How can a binder grip a surface that mixes small nonpolar side chains, acidic and basic groups, and exposed backbone? That is the problem posed by UPF0235 protein ATO4_22940 from Aurantimonadaceae, at a site formed by its N-terminal stretch and a helix near its C terminus. The binder is a nanobody, and both chains are numbered sequentially, without antibody numbering. All structures and binding effects here are computed, not measured.

Target: MSGQPFFRADDDGVLVFVRVTPRASRDAVEGVTVDAAGEARLGVRLRAVPEDGKANKALVALLAKSWKIPKSAIAVVSGLTMRQKTLRLAVSHDSLVPILAAIEADREGKRQ

Starting nanobody: EVQLVESGGGLVQTGDSLRLSCAASGSTSRIFEMAWFRQAPGKQRELVARVYSKDYIYYADFAKVRFTISRDTAKQTVYLQMSSLRPEDTAVYYCAVQDRDGYYWGQGTQVTVSS

In silico complex, binder last:
């Protein structure tokens, strides 16, 4: 069902759904995009090539820095070789909501 | 499995207020998010508001001034207070919740605002 956020909490942490653009000119967390199936994903650009886990390492490093959480708290749990990836963040939902909810809200509020 | 029951819809006049309710039952875990969406005939479903906690509430631009979302965690119920209703607010309003197992949708409640 369309309208779900790009993240989902559970008792153990937060799942975050991303779409990676590798071989980009810069590393950046962009915004939320919705695919043809209606699934919301956080767009992320990475300079890293999509080989030998380099994109996965760069993704983890970028998000750890951007969200001020340890790299060890972030795991790619699905889509290891795909642009569409699922991350598990071993950080409480309550501590992440300020960051993730704000990103979700920005796709709705659009700067004019 | 989570079951959602929306209520409080109906036919009202321009300028009226309505309060929608949605009670969630059957969750075996904490409910992490509650939200209201709406869908007018022939249009895509759109977010109205989300509540994660009392300090983290987000509204669509059209809802920021006229609508208030609130949550009663003890009753597992989410409310939408709608004020200064306009004909363009006419839609089926759906509640949604997220628990550890998934994202669930109610059947919807019709709101019709006449001029």
């Amino acid at each position: 069902m369309s309208g779900q956020p790009f993240f989902r909490a559970d008792d153990d942490g937060v799942l975050v759904f991303v779409r990676v653009t590798p071989r980009a000119s810069r590393d950046a967390v962009e915004g939320v995009t919705v695919d043809a199936a209606g699934e919301a994903r956080l767009g992320v650009r990475l300079r890293a090539v999509p080989e030998d886990g380099k994109a996965n390492k760069a993704l983890v490093a970028l998000l750890a820095k951007s969200w001020k959480i340890p790299k060890s708290a972030i795991a790619v749990v699905s889509g290891l070789t795909m642009r569409q990836k699922t991350l598990r963040l071993a950080v409480s939902h309550d501590s992440l909501v300020p960051i993730l909810a704000a990103i979700e809200a920005d796709r709705e509020g659009k700067r004019q | 499995e989570v079951q959602l029951v929306e209520s409080g819809g109906g036919l009202v006049q321009t300028g009226d207020s309505l309060r929608l309710s949605c009670a969630a039952s059957g969750s075996t875990s904490r409910i992490f998010e509650m939200a209201w969406f709406r869908q007018a005939p022939g249009k895509q479903r759109e977010l109205v508001a989300r509540v994660y906690s009392k300090d983290y509430i987000y509204y669509a631009d059209f809802a920021k001034v006229r609508f208030t979302i609130s949550r009663d965690t003890a009753k597992q119920t989410v409310y939408l207070q709608m004020s200064s209703l306009r004909p363009e607010d006419t839609a089926v309003y759906y509640c949604a919740v997220q628990d550890r197992d998934g994202y669930y949708w109610g059947q919807g409640t019709q709101v019709t605002v006449s001029s």

Each mutation is in the nanobody, and each mutant is built from and compared with the current lead, the best design so far.

Problem: How does S29L/R100P/Y103H, spanning CDR1 and CDR3, compare with the start?

Solution: It is expected to be a weaker binder, and no reliable pose emerges. Originally, S29 grazes target D11, R100 forms a salt bridge with that aspartate, and Y103 rests against target Q4 and P5. No single mutation can be blamed.

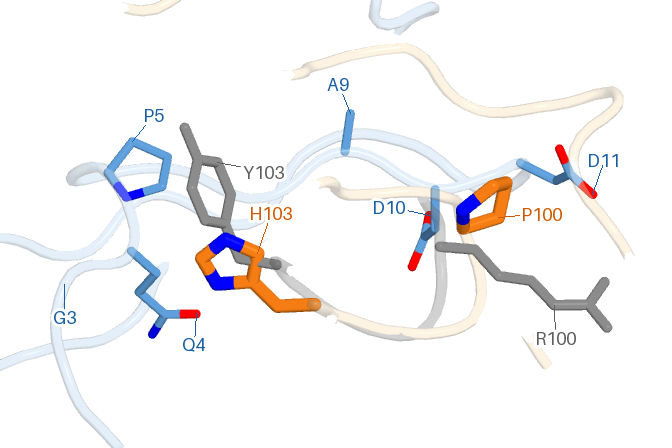
R100P and Y103H near target Q4, P5, D10 and D11, with old side chains gray, new ones orange and target residues blue. Throughout, dashed lines are the polar contacts of just the one model drawn; the discussion ignores those that don't recur across predictions.

Problem: What does R30T do in CDR1?

Solution: The predicted effect is negative, and the pose becomes uncertain. R30 forms a salt bridge with target D94, which short, neutral threonine cannot reproduce.

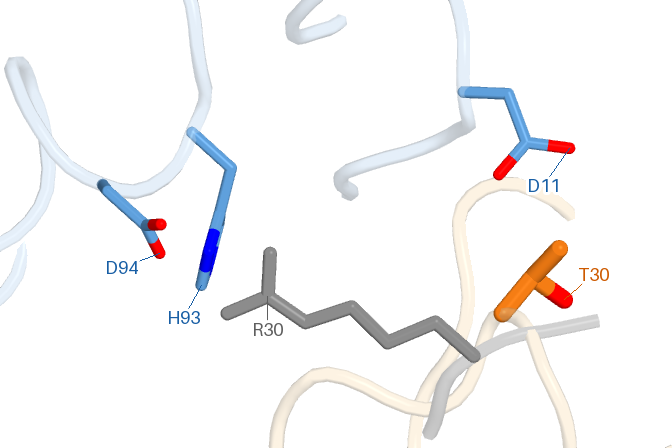
R30T laid onto the earlier pose, with target D11, H93 and D94.

Problem: How does D99I in CDR3 fare?

Solution: It is predicted to boost binding and becomes the current lead. Both residues only brush target A9, and framework R45 loses contact with target M1, so the contacts do not explain the gain.

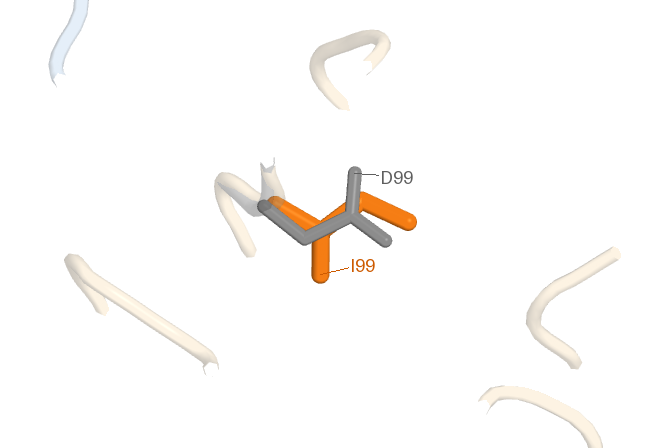
D99I, with no target residue close enough to draw.

Problem: What follows from Y58N in CDR2?

Solution: The mutant scores above the current lead and replaces it. Tyrosine lies against target A101, A102 and A105. Asparagine keeps the A105 contact and hydrogen-bonds to the backbone of target A101, suggesting that a small polar group suits this helix surface.

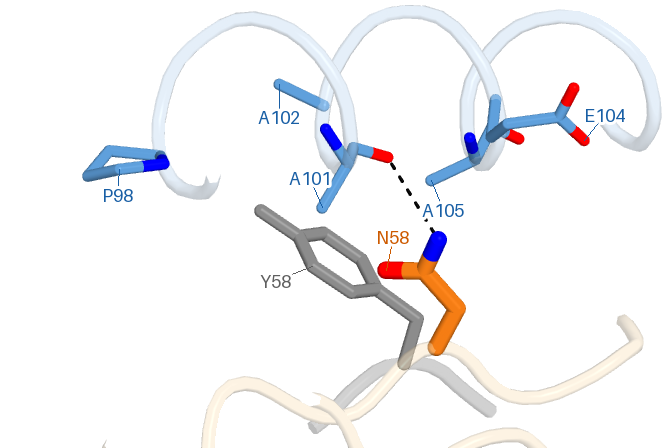
Y58N beside target A101, A102 and A105.

Problem: What does F32Y do in CDR1?

Solution: Predicted binding is essentially unchanged, so F32 stays. Both rings contact target A9 and H93. Tyrosine hydrogen-bonds to the backbone of target D10, which phenylalanine merely touches, but the bond may only repay the cost of taking a hydroxyl out of water.

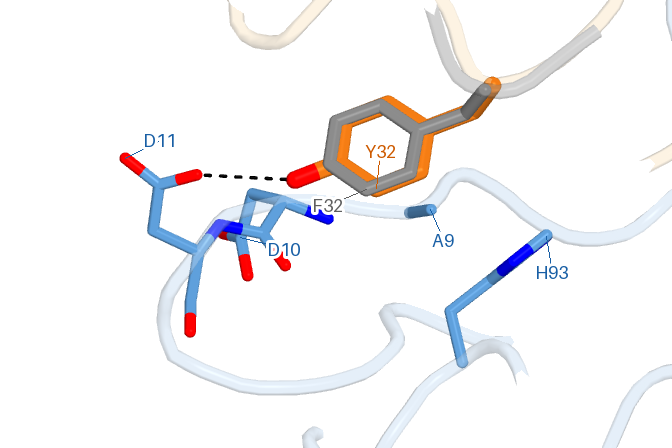
F32Y among target A9, D10, D11 and H93.

Problem: How does I99N in CDR3 fare?

Solution: It is predicted to diminish binding. Isoleucine's faint touch on target A9 gives way to no lasting contact, a difference too small to explain much.

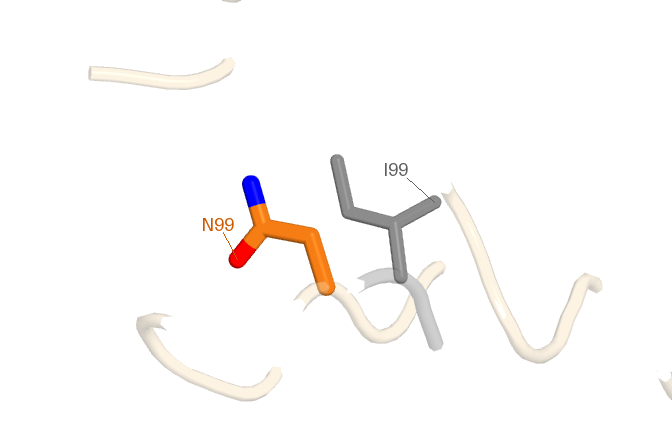
I99N, with no target residue within drawing range.

Problem: What happens with the CDR2 charge reversal K54E?

Solution: The mutant is expected to be a much weaker binder and has no dependable pose. K54 lies against target D94, so glutamate probably sets two negative charges side by side.

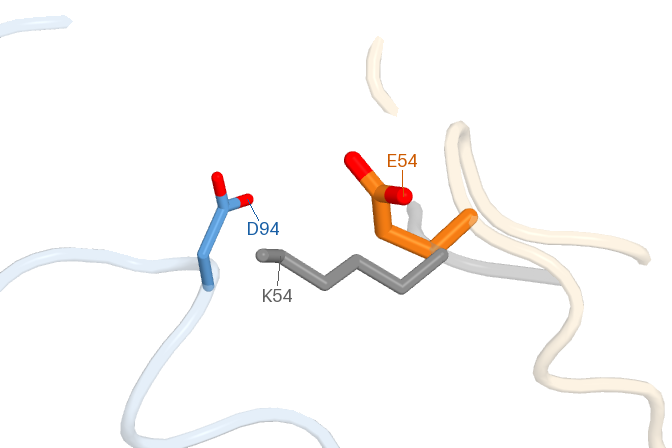
K54E laid onto the earlier pose, beside target D94.

Problem: What about S53K, one position earlier?

Solution: It scores below the current lead. Serine's hydrogen bond to target D94 becomes a salt bridge, and R100 gains contact with target D11, but R30 loses its own bridge to D94. Lysine seems to displace an existing partner.

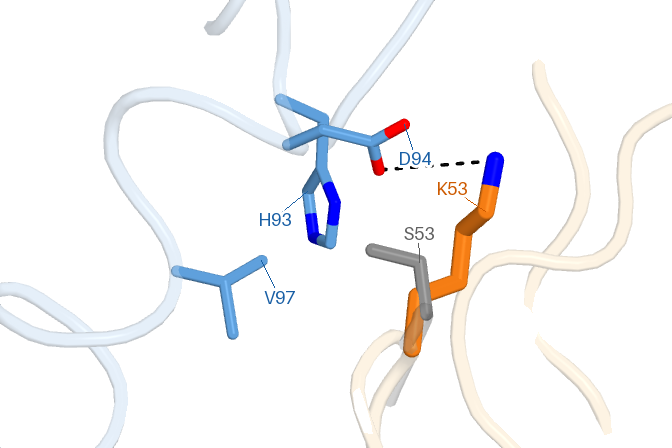
S53K near target H93, D94 and V97.

Problem: How does Y52N in CDR2 affect binding?

Solution: The predicted effect is strongly negative, with no trustworthy pose. Y52 covers target F7, V97 and A101, a nonpolar patch joining strand and helix. Asparagine is probably too small and polar to fill that role.

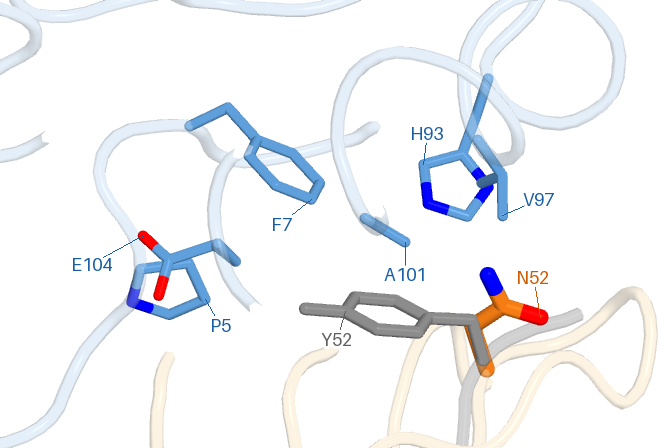
Y52N laid onto the earlier pose, with target F7, V97 and A101.

Problem: What does N58I do in CDR2?

Solution: It is expected to give a weaker binder. Isoleucine touches target A101 and A105 but loses the hydrogen bond to the A101 backbone. As with tyrosine, nonpolar contact appears a poorer substitute.

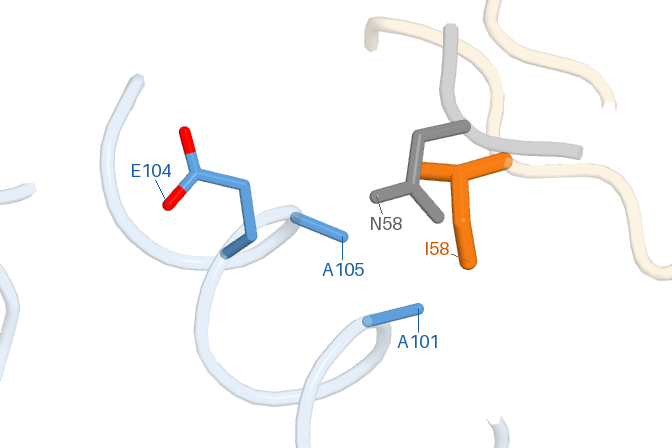
N58I beside target A101, E104 and A105.

Problem: How does R100K in CDR3 fare?

Solution: It is predicted to boost binding and is carried forward. In the current lead, arginine only skims target D10 and D11, whereas lysine settles against D10. It may fit better while keeping a positive charge near these acids.

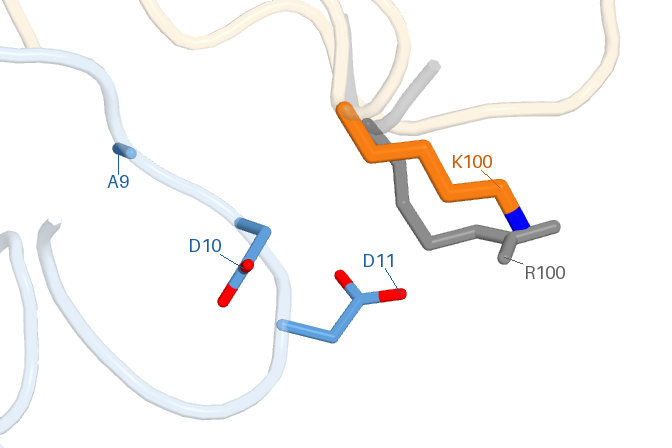
R100K near target A9, D10 and D11.

Problem: What happens when all three CDRs change, in F32Y/S53D/I99R?

Solution: The mutant scores far below the current lead. F32's contacts with target A9, D10 and H93, S53's bond to target D94 and I99's brush with target A9 vanish without steady replacements. N58 also loses its backbone bond. Repulsion between D53 and target D94 is plausible, but this mutant cannot isolate it.

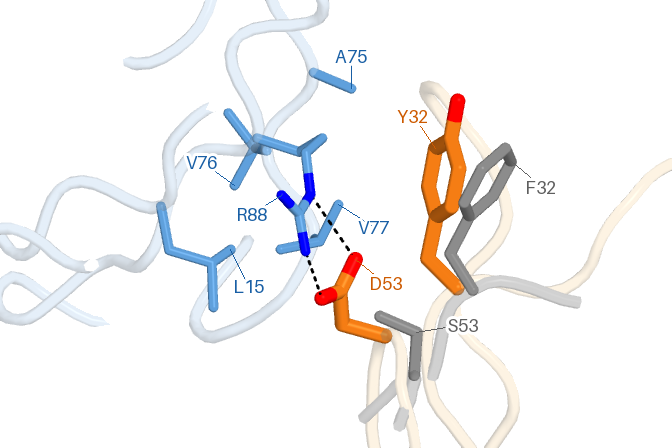
F32Y and S53D, with the old binder laid onto the new pose, near target L15, A75, V76, V77 and R88.

Problem: What does F32L do in CDR1?

Solution: It is predicted to diminish binding sharply, and no convincing pose is found. Since tyrosine alone is tolerated, the surface formed by target A9, D10 and H93 seems to need a broad, flat ring.

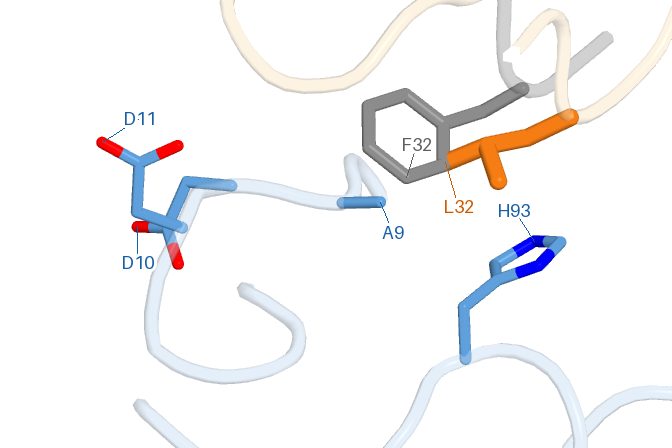
F32L among target A9, D10, D11 and H93.

Problem: How does Q98T in CDR3 compare?

Solution: The mutant is expected to be a far weaker binder, with its placement unresolved. Q98 lies along target R8 and hydrogen-bonds to the backbone of target A9. Threonine is also polar but probably lacks the reach.

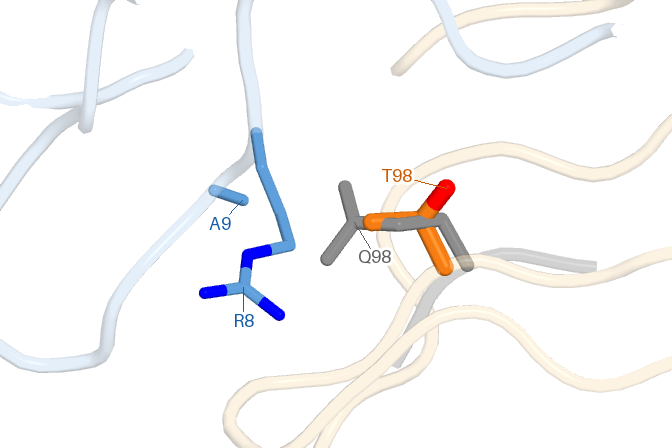
Q98T beside target R8 and A9.

Problem: What results from F32Y/E33I/I99N, in CDR1 and CDR3?

Solution: The predicted effect is positive, and this becomes the current lead. Y32 keeps phenylalanine's contacts and adds hydrogen bonds to target D11 and the D10 backbone. E33 touches target P5, while I33 reaches both P5 and F7. N99 only grazes target R8 and A9. Elsewhere, Q98's backbone bond moves from target A9 to F7, and Y103 gains one to target G3.

In earlier leads, F32Y alone is neutral and I99N alone unfavorable. A nonpolar match for I33 is therefore an attractive explanation, but E33I is never tested alone, and the mutations may cooperate.

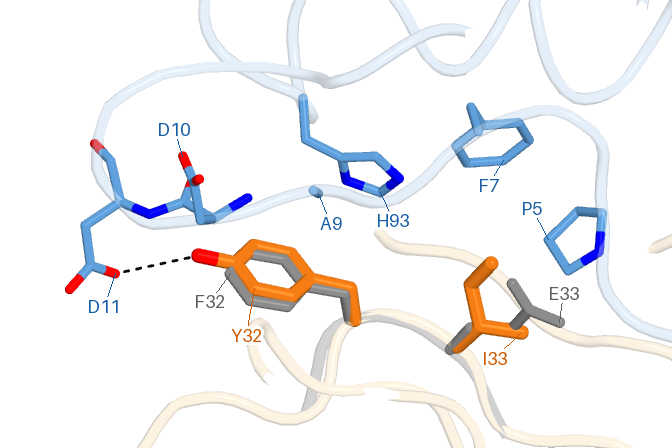
F32Y and E33I with target P5, F7, A9, D10, D11 and H93.

Problem: How does N58R in CDR2 fare?

Solution: It scores below the current lead. Arginine still touches target A105 but trades the backbone bond at target A101 for one at E104. Y52 also gains a bond to that glutamate, yet L47 leaves target E108, and S53 and K54 both leave target D94. The long side chain may shift the nanobody along the helix.

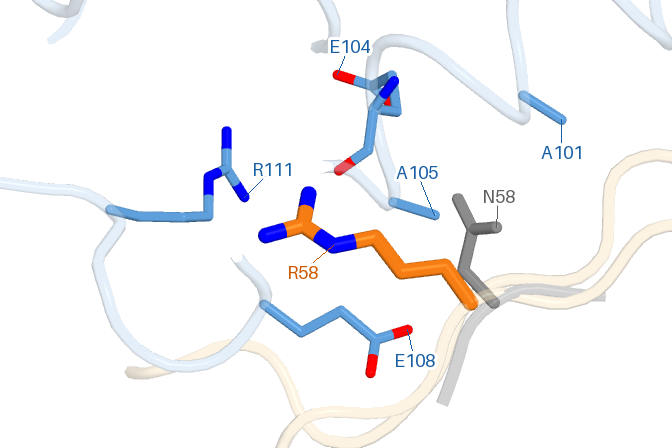
N58R near target A101, E104, A105 and E108.

Problem: What does S53L do in CDR2?

Solution: It is predicted to diminish binding. Leucine touches target H93 but gives up the hydrogen bond to target D94. Together with the lysine result, this suggests a position suited to a small hydrogen-bond donor.

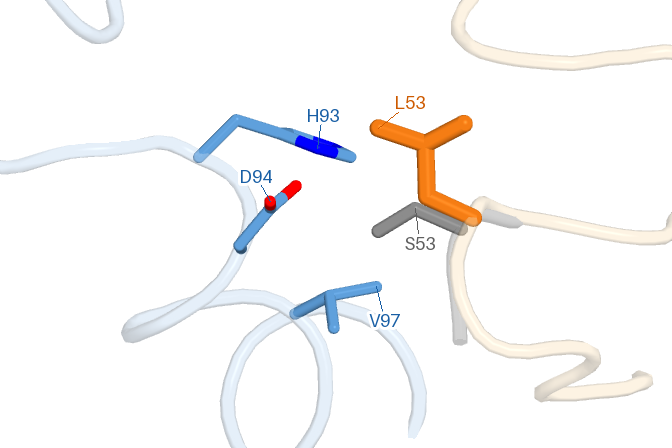
S53L near target H93, D94 and V97.

Problem: What is the effect of G102R in CDR3?

Solution: The predicted effect is strongly negative. Glycine sits at the edge of contact with target R8, arginine finds no steady partner, and Y103 loses its bond to the target G3 backbone. Added bulk, charge repulsion or an altered loop shape could be responsible.

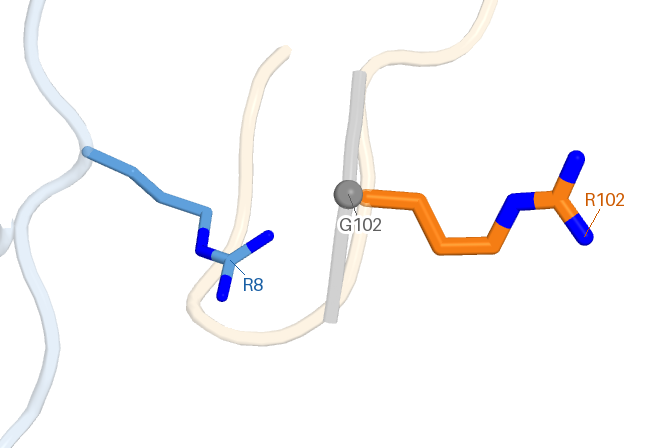
G102R with target R8.

Problem: How does Q98E in CDR3 compare?

Solution: It scores far below the current lead. Glutamate stays against target R8, and K100 gains contact with target D11, but the hydrogen bond to the target F7 backbone disappears. The likely reason is that a carboxylate cannot donate a hydrogen bond as glutamine's amide does.

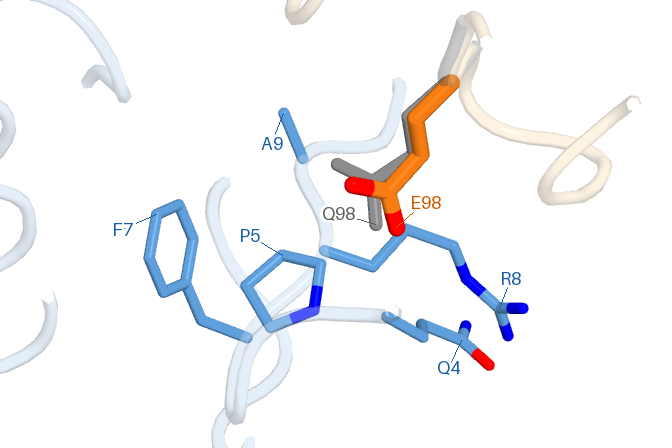
Q98E near target F7, R8 and A9.

The best design overall differs from the start by F32Y/E33I/Y58N/D99N/R100K. It is expected to be a much stronger binder, and its interface is modelled with confidence.

Final nanobody: EVQLVESGGGLVQTGDSLRLSCAASGSTSRIYIMAWFRQAPGKQRELVARVYSKDYINYADFAKVRFTISRDTAKQTVYLQMSSLRPEDTAVYYCAVQNKDGYYWGQGTQVTVSS

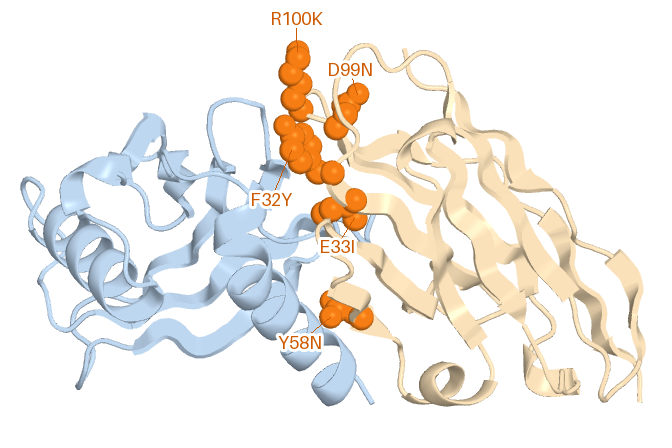
The final complex, with the target pale blue, the nanobody pale orange and side chains that differ from the start as orange spheres.

For this target, the predictions favor an aromatic ring at nanobody position 32, against target A9, D10 and H93, and tyrosine at 52, over target F7, V97 and A101. The best design extends this nonpolar cover with I33 on target P5 and F7, and Y56 on target V97 and P98, though neither is tested separately.

Around target D94, they favor positive R30 and K54 with small, polar S53. Near target D10, lysine at 100 is preferred to arginine. The target's backbone is best met by neutral hydrogen-bond donors: N58 at target A101, Q98 at target F7 and, in the best design, Y103 at target G3. Position 102 does better as glycine than arginine, while 99 makes little contact and follows no simple rule.

The predictions argue against acid at 54 or 98, loss of the rings at 32 and 52, shorter side chains at 30 or 98, and bulk at 53 or 58. Even a new salt bridge can be a poor trade when it displaces an existing one.